The target was ribosome-binding factor A from a Marinimicrobia bacterium.

Target sequence: MVKLNTKPFARSERVEQQVLKTINQILLKDLDLRKYGFLTFSDVKMTSDLKHANLFYSIINPTKDLKIINKELNLLVPTFRKYLSMSLKLRSTPTLKFIYDDSFEQFQKINELMKKID

Starting nanobody, numbered sequentially along the chain: DVQLVESGGGLVQPGGSLRLSCAASESISIFGFMAWYRQGPGEQRELVAVIFLNGLILYADSVKGRFTISRDNAKNMVYLLMSNLRPEDTAVYYCNRRRRGPWGQGTQVTVSS

Computed backbone of the complex, before any changes:
């Protein structure tokens, strides 16, 4: 049976939206990650029990090897969990994992990005 | 969830201009990016322009210098100003805040000599 849009949204979908909003606001106001290049969060996927969250991110013109950036971002999990716990009012904050998303790789042009850094 | 509605398409002669609009059902200032895509007949959907949360803007090479993406956070609107239109710009244009669907209806742009 094809699912129709008349079905109530799952709780995980509403929490995924809240997490995505919060982590992008962290980048805007609280934490400067420009040392890695230009980083943004593209999506959040959570388990149905809301205990685990995958945070998908993209980078324009990364400054380091992507595997190194991913390792360093995952060291920031406690910082992101702190901000999420303050915003989401959940009983427990989910575990977090940062996953690279290559959606914008067609735009990896260092010269254009450097012109916009000013 | 967030609803996005595209509008402003139409029939235009080569060299003409159109402004596409994308209306969002909630604040766009918290998304990591807003983007315009297009899909021509029998073609795959391609990314045309993206505006990021911090204001960085990127364009596909095929439209650079002719198209301008912008946003108005107070109105929850994203725009694509298309100038010097060419027949190859003919497509259905979509806006999106994610790398994937769901997609809206889009707005048809037809450039015909």

Every structure and binding outcome here was predicted by computation, and none was measured.

## Mutant 1: position 54

With N to T at position 54, the binder was predicted to track the starting design closely. In the binder's CDR2 loop, N54 had rested against target F38, whereas T54 found no lasting partner. Binder F52 also left F38, while binder R100 gained a salt bridge with target E16. Either these changes offset one another or the contacts with F38 contributed little.

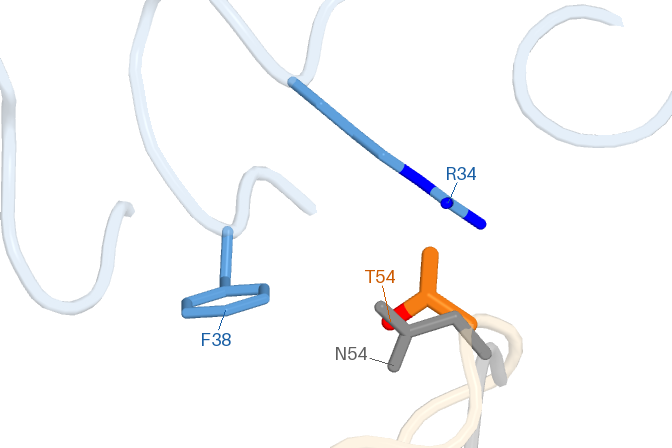
N to T at binder position 54 is shown near target R34 and F38, with the old side chain gray, the new one orange and target residues blue. Here and below, any dashes link polar atoms that lie close in one sampled model; the description keeps to bonds found in a majority of the models.

## Mutant 2: positions 33 and 52

Introducing F to R at position 33 and F to Y at position 52 greatly decreased the predicted affinity, and no reliable complex could be modelled. Binder F33, in CDR1, had touched target S42 and F104, and binder F52, in CDR2, had lain against target F38, T40, I60 and F104. A charge or a hydroxyl group may be costly to bury in this largely nonpolar patch, but the effects of the two substitutions could not be separated.

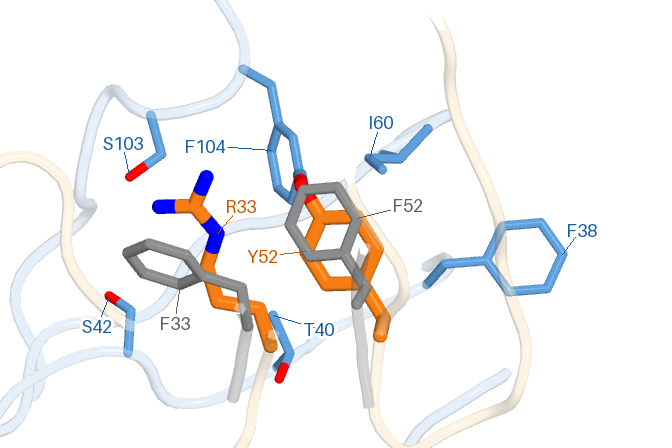
F to R at binder position 33 and F to Y at position 52 are shown with target F38, T40, S42, I60 and F104.

## Mutant 3: position 58

After L to Y at position 58, the modelled interaction was about as strong as before. In CDR2, L58 had contacted target F107; the larger Y58 met target I60 instead, and the binder shifted on the target. Trading one hydrophobic partner for another apparently brought no advantage, and the starting sequence remained the best design so far.

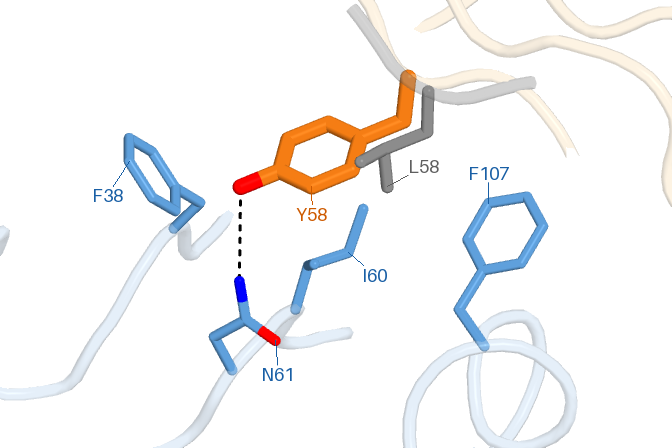
L to Y at binder position 58 is shown with target F38, I60 and F107.

## Mutant 4: positions 58 and 99

Carrying L to E at position 58 and R to K at position 99, the binder was expected to outbind the starting design. E58 kept the contact with target F107, presumably through the nonpolar stem of its side chain. In CDR3, R99 had formed a salt bridge with target D101 and a hydrogen bond with S103. K99 paired with target D102 instead and lay against both D102 and S103.

Binder I30 also gained a backbone hydrogen bond to target N24, and binder G32 made one to the backbone of target F41. Neither substitution could be credited alone, and both were carried forward in the new best design so far.

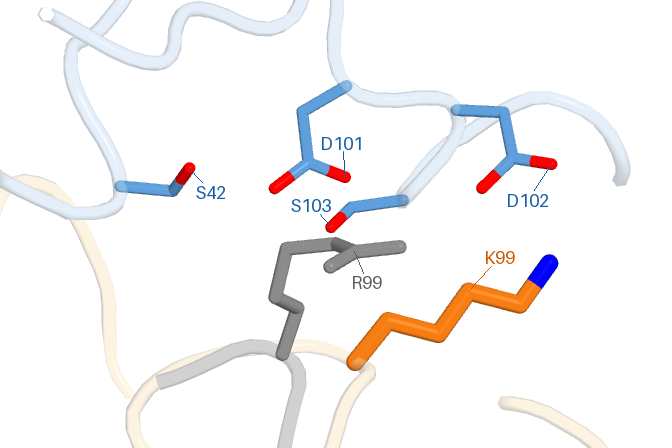
R to K at binder position 99 is shown with target S42, D101, D102 and S103.

## Mutant 5: positions 32 and 50

Introducing G to K at position 32 and V to T at position 50 sharply lowered the predicted affinity and left no credible binding pose. Binder G32, in CDR1, had made backbone hydrogen bonds with T40 and F41 on a target strand, while binder V50, in CDR2, had nestled against target F104 and F107. A long lysine may have crowded the strand, and threonine would have put a hydroxyl group against aromatic rings. Either could have been responsible.

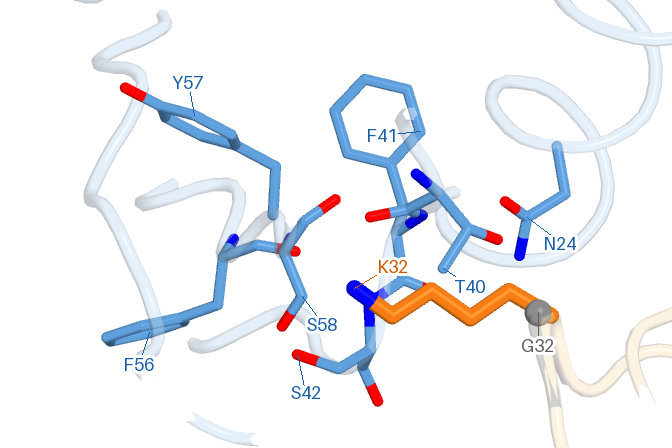
G to K at binder position 32 is shown near target N24, T40, F41 and S42, with the mutant laid onto the earlier design's pose.

## Mutant 6: position 54

N to S at position 54 left the computed interaction essentially undisturbed. Like asparagine, the smaller serine touched target F38. Binder R100 gained a salt bridge with target D43, while the backbone bonds from binder I30 to target N24 and from binder G32 to target F41 disappeared. The gain and losses may have balanced, and N54 was retained.

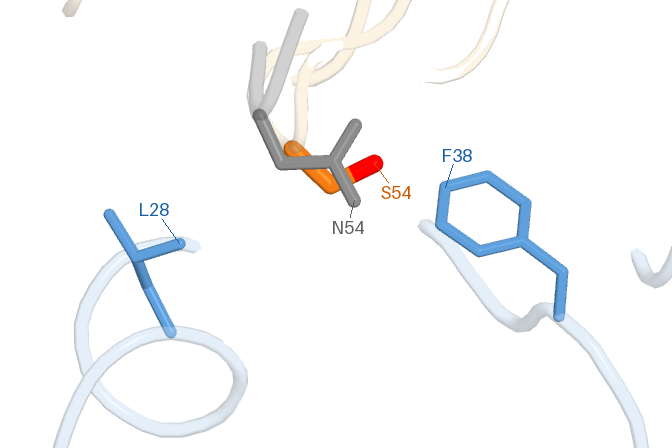
N to S at binder position 54 is shown with target L28 and F38.

## Mutant 7: position 32

With G to A at position 32, the binder was predicted to underperform the best design so far. A32 touched target T40 but lacked glycine's backbone hydrogen bonds to T40 and F41. Binder I30 lost its bond to target N24 as well, and a new salt bridge from binder R100 to target D43 did not make up the difference. The added methyl group may have altered how the loop sat against the strand.

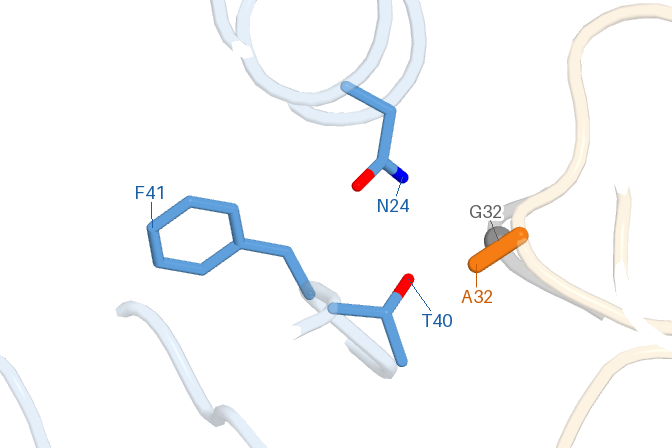
G to A at binder position 32 is shown with target N24, T40 and F41.

## Mutant 8: position 31

Introducing F to R at position 31 greatly decreased the modelled affinity. In CDR1, F31 had leaned on L20 of a target helix. R31 kept that contact and added a salt bridge with target D43, so the contacts did not explain the decline. Perhaps the ring had supported the loop's shape, or a charge was poorly accommodated beside L20. A new salt bridge was no guarantee of a better design.

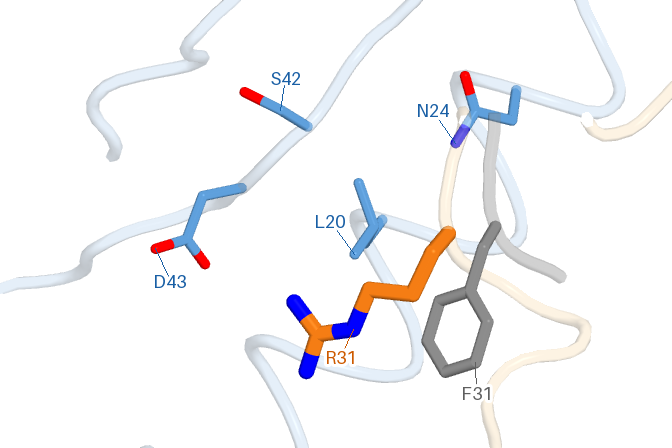
F to R at binder position 31 is shown with target L20, N24, S42 and D43.

## Mutant 9: positions 32 and 54

Due to G to H at position 32 and N to I at position 54, the predicted interaction was severely undermined, and no dependable pose emerged. A bulky ring had replaced the glycine that bonded to target T40 and F41, and a branched hydrophobic side chain had replaced the asparagine beside target F38. The result with alanine made position 32 a plausible cause, but isoleucine may also have contributed.

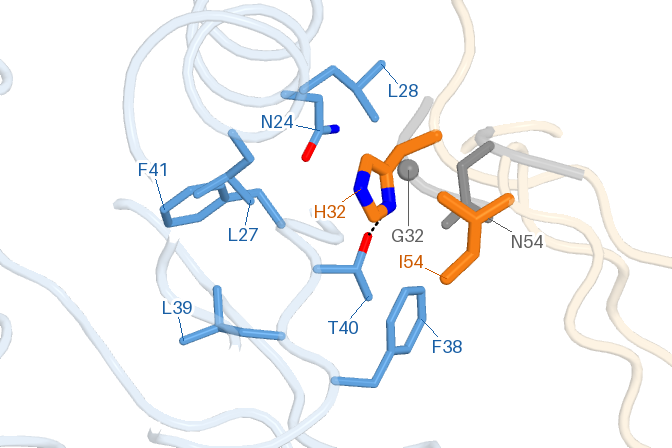
G to H at binder position 32 and N to I at position 54 are shown with target N24, L28, F38, T40 and F41.

## Mutant 10: position 54

With N to T at position 54, now alongside E58 and K99, the binder was expected to perform much like the best design so far. T54 kept the contact with target F38 and also reached L28, while binder D1 came near the similarly charged target E13. Threonine had thus made little difference whether or not it touched the target, and it was not adopted.

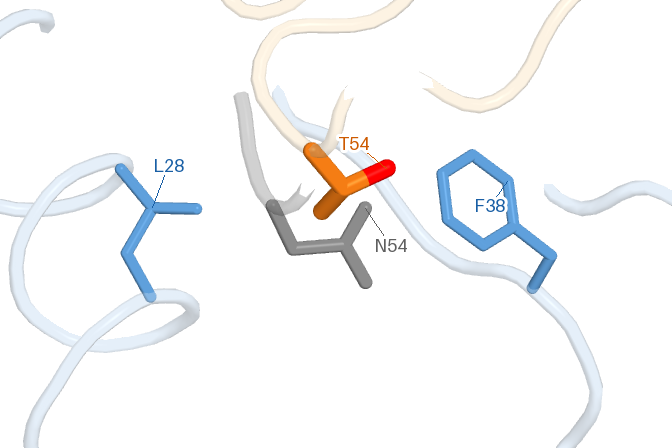
N to T at binder position 54 is shown with target L28 and F38.

## Mutant 11: position 98

Introducing R to I at position 98 decreased the computed affinity. In CDR3, R98 had formed a salt bridge with target D43, although it also lay near the positive K45. I98 touched D43 but could not pair with its charge. Binder R100 picked up a salt bridge to D43, which apparently did not compensate in this design.

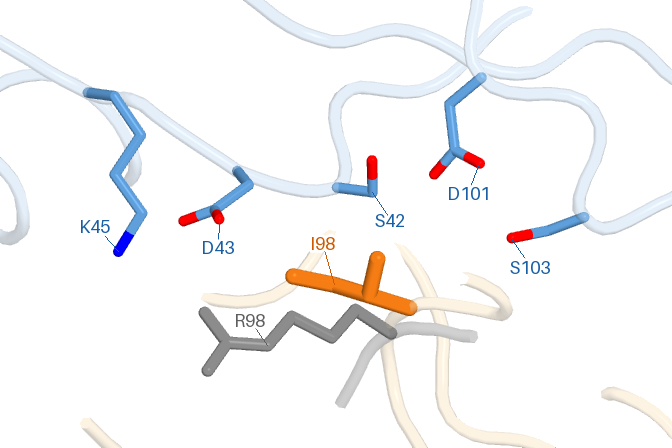
R to I at binder position 98 is shown with target S42, D43 and K45.

## Mutant 12: position 30

Due to I to W at position 30, the predicted interaction was greatly reinforced. In CDR1, I30 had lain against Q17 and K21 on the target helix. W30 preserved those contacts and the backbone hydrogen bond to N24, and also reached L20. Its broad ring probably covered more of the nonpolar surface formed by that leucine and the stems of its neighbors.

Elsewhere, binder L56 met target I60, binder R100 paired with target D43, and binder R98 settled against D43, clear of K45. Binder L47 lost a backbone bond to target Q106, and binder K99 left target S103. W30 joined E58 and K99 in the best design so far.

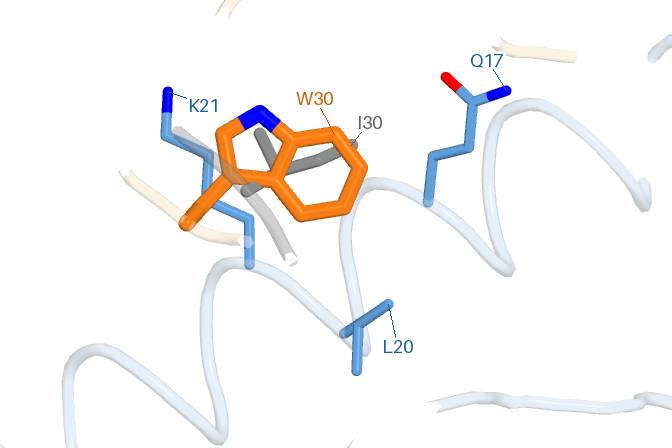
I to W at binder position 30 is shown with target Q17, L20 and K21.

## Mutant 13: position 98

With R to D at position 98, the binder was predicted to fall short of the best design so far. The salt bridge with target D43 gave way to two negative charges side by side, a likely source of repulsion. Binder W30 lost target Q17, binder G32 lost its bond to target F41, and binder K99 switched from target D102 to D101. New contacts from binder L53 to target L27 and binder R97 to target Q17 were evidently not enough.

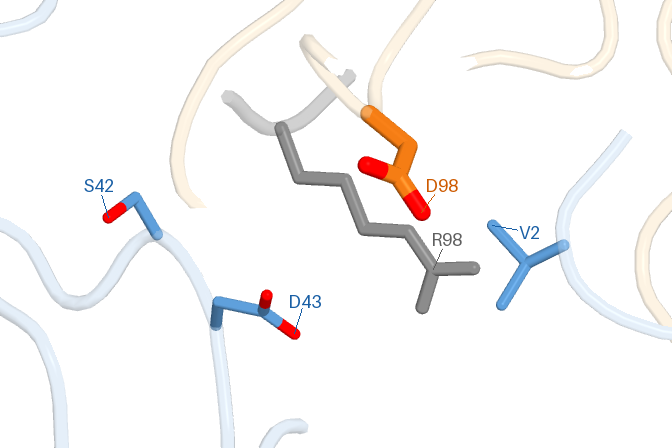
R to D at binder position 98 is shown with target S42 and D43.

## Mutant 14: position 32

Introducing G to P at position 32 left the predicted affinity about unchanged. P32 gave up the backbone hydrogen bonds to target T40 and F41 and rested against target L20, while binder W30 and L53 lost their contacts with target N24. Those backbone bonds were therefore not indispensable, at least with W30 present. Proline's rigidity and nonpolar contact may have compensated in a way that alanine had not. G32 was kept.

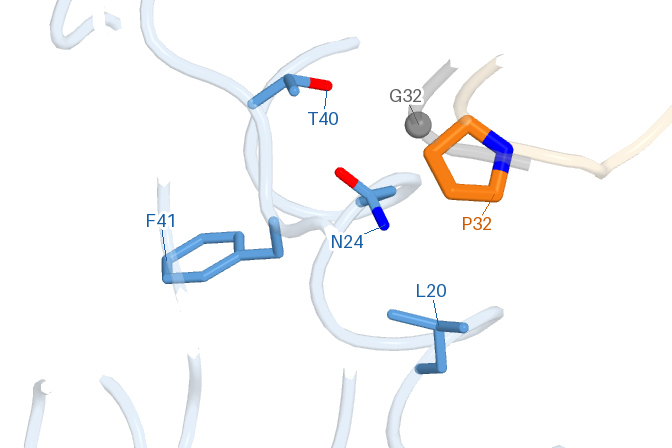
G to P at binder position 32 is shown with target L20, N24, T40 and F41.

## Mutant 15: position 98

After R to L at position 98, the modelled interaction held at about the same strength. L98 lost the salt bridge and only grazed target Q17, L20, S42 and D43. The rest of the interface rearranged much as it had with D98, which suggested that aspartate's charge had caused that earlier decline. The contacts did not explain why leucine was tolerated when isoleucine was not, although both the side-chain shape and the surrounding design differed. R98 stayed.

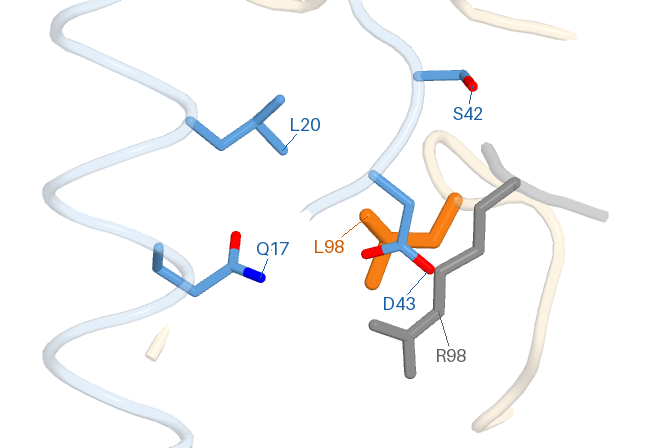
R to L at binder position 98 is shown with target Q17, L20, S42 and D43.

## Mutant 16: position 31

With F to L at position 31, the binder was expected to underperform the best design so far. Both side chains merely brushed target N24. However, binder G32 lost its bond to target F41 and binder R98 lost its hold on target D43, while binder L47 and K99 came against target Q106 and S103, respectively. Since arginine had also fared poorly here, F31 may have mattered chiefly by shaping CDR1.

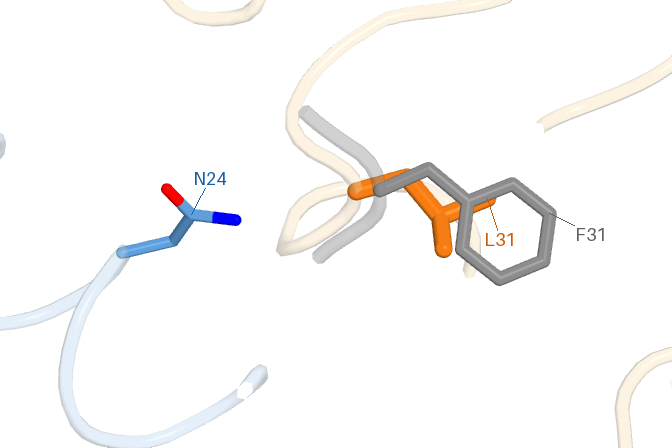
F to L at binder position 31 is shown with target N24.

## Mutant 17: position 54

Introducing N to S at position 54, this time alongside W30, increased the predicted affinity. Unlike N54, which had touched target F38, S54 made no persistent contact, and binder G32 lost its bond to target F41. These changes did not account for the gain. The same substitution had been neutral earlier, so its benefit seemed to depend on the surrounding design. S54 was carried into the best design so far.

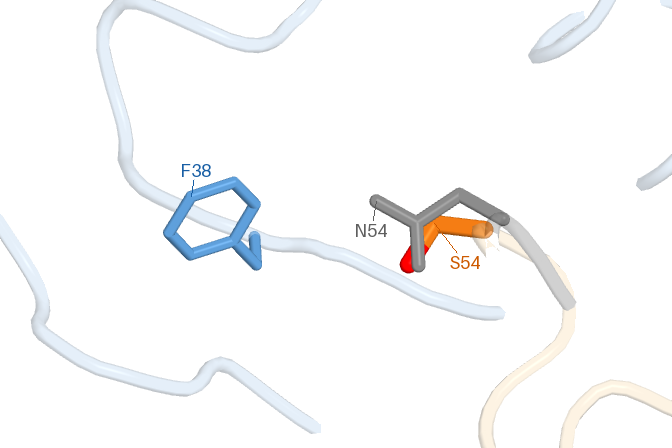
N to S at binder position 54 is shown with target F38.

## Mutant 18: positions 33 and 58

F to L at position 33 and E to F at position 58 together left the computed interaction about as strong as before. L33 kept target S42 and F104 and added T40, while F58 extended from target F107 to F38 and I60. Binder G32 regained its bond to target F41, but binder F52 exchanged target F104 for F38, and binder L56 left target I60. The hydrophobic contacts seemed largely to have been redistributed, and neither substitution was kept.

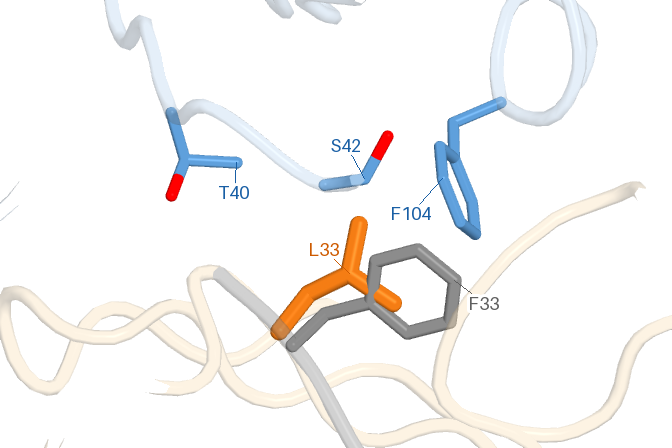
F to L at binder position 33 is shown with target T40, S42 and F104.

## Mutant 19: positions 54 and 58

With S to V at position 54 and E to F at position 58, the binder was predicted to bind far more weakly than the best design so far. Like serine, V54 had no stable target partner. F58 touched target I60 as well as F107, while binder L56 again lost I60. These modest changes did not explain so large a decline. F58 had been tolerated alongside L33, which cast suspicion on valine, but neither substitution was tested alone.

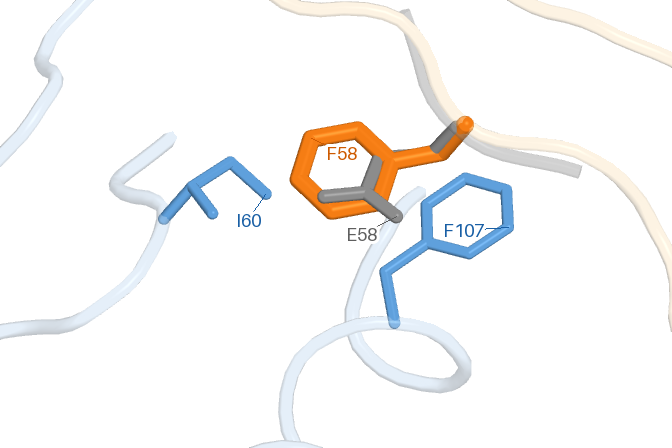
E to F at binder position 58 is shown with target I60 and F107.

## What the predictions favored

The best design overall was mutant 17, which combined I to W at position 30, N to S at position 54, L to E at position 58 and R to K at position 99. It was predicted to bind far better than the starting nanobody, and its interface was modelled with confidence.

Final sequence: DVQLVESGGGLVQPGGSLRLSCAASESISWFGFMAWYRQGPGEQRELVAVIFLSGLIEYADSVKGRFTISRDNAKNMVYLLMSNLRPEDTAVYYCNRRKRGPWGQGTQVTVSS

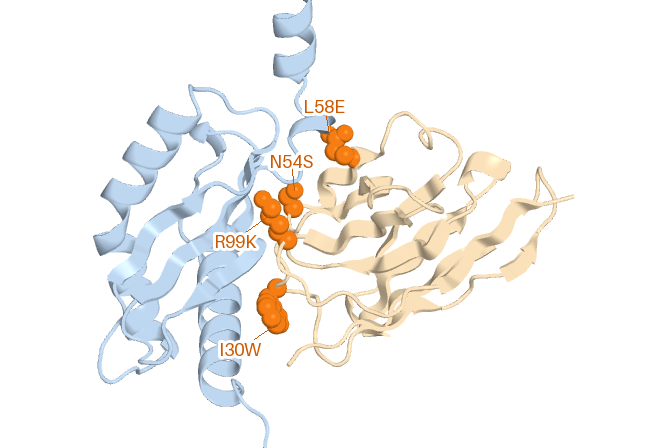
The whole final complex is shown with the target pale blue, the binder pale orange and the side chains that differ from the start as orange spheres.

The predictions favored a large aromatic side chain at binder position 30, where tryptophan covered target Q17, L20 and K21 and gave the clearest gain from a single substitution. Nearby, they favored F at binder position 31 and G or P at position 32.

A second patch, comprising target F38, T40, I60, F104 and F107, was met by the nonpolar binder residues F33, L47, V50, F52 and L56, with binder L53 reaching target N24 and L28. Binder position 58 accepted varied side chains, while position 54 suited small polar ones, with serine preferred in the final setting. Positive side chains in CDR3 complemented the target's acidic residues: binder R98 paired with D43, K99 with D102, and R100 with E16 and D43, although leucine could stand in at position 98.

The predictions disfavored R or L at binder position 31, A at position 32, and D or I at position 98. More tentatively, because these came only in paired substitutions, they argued against K or H at position 32, more polar side chains at positions 33, 50 and 52, and V or I at position 54.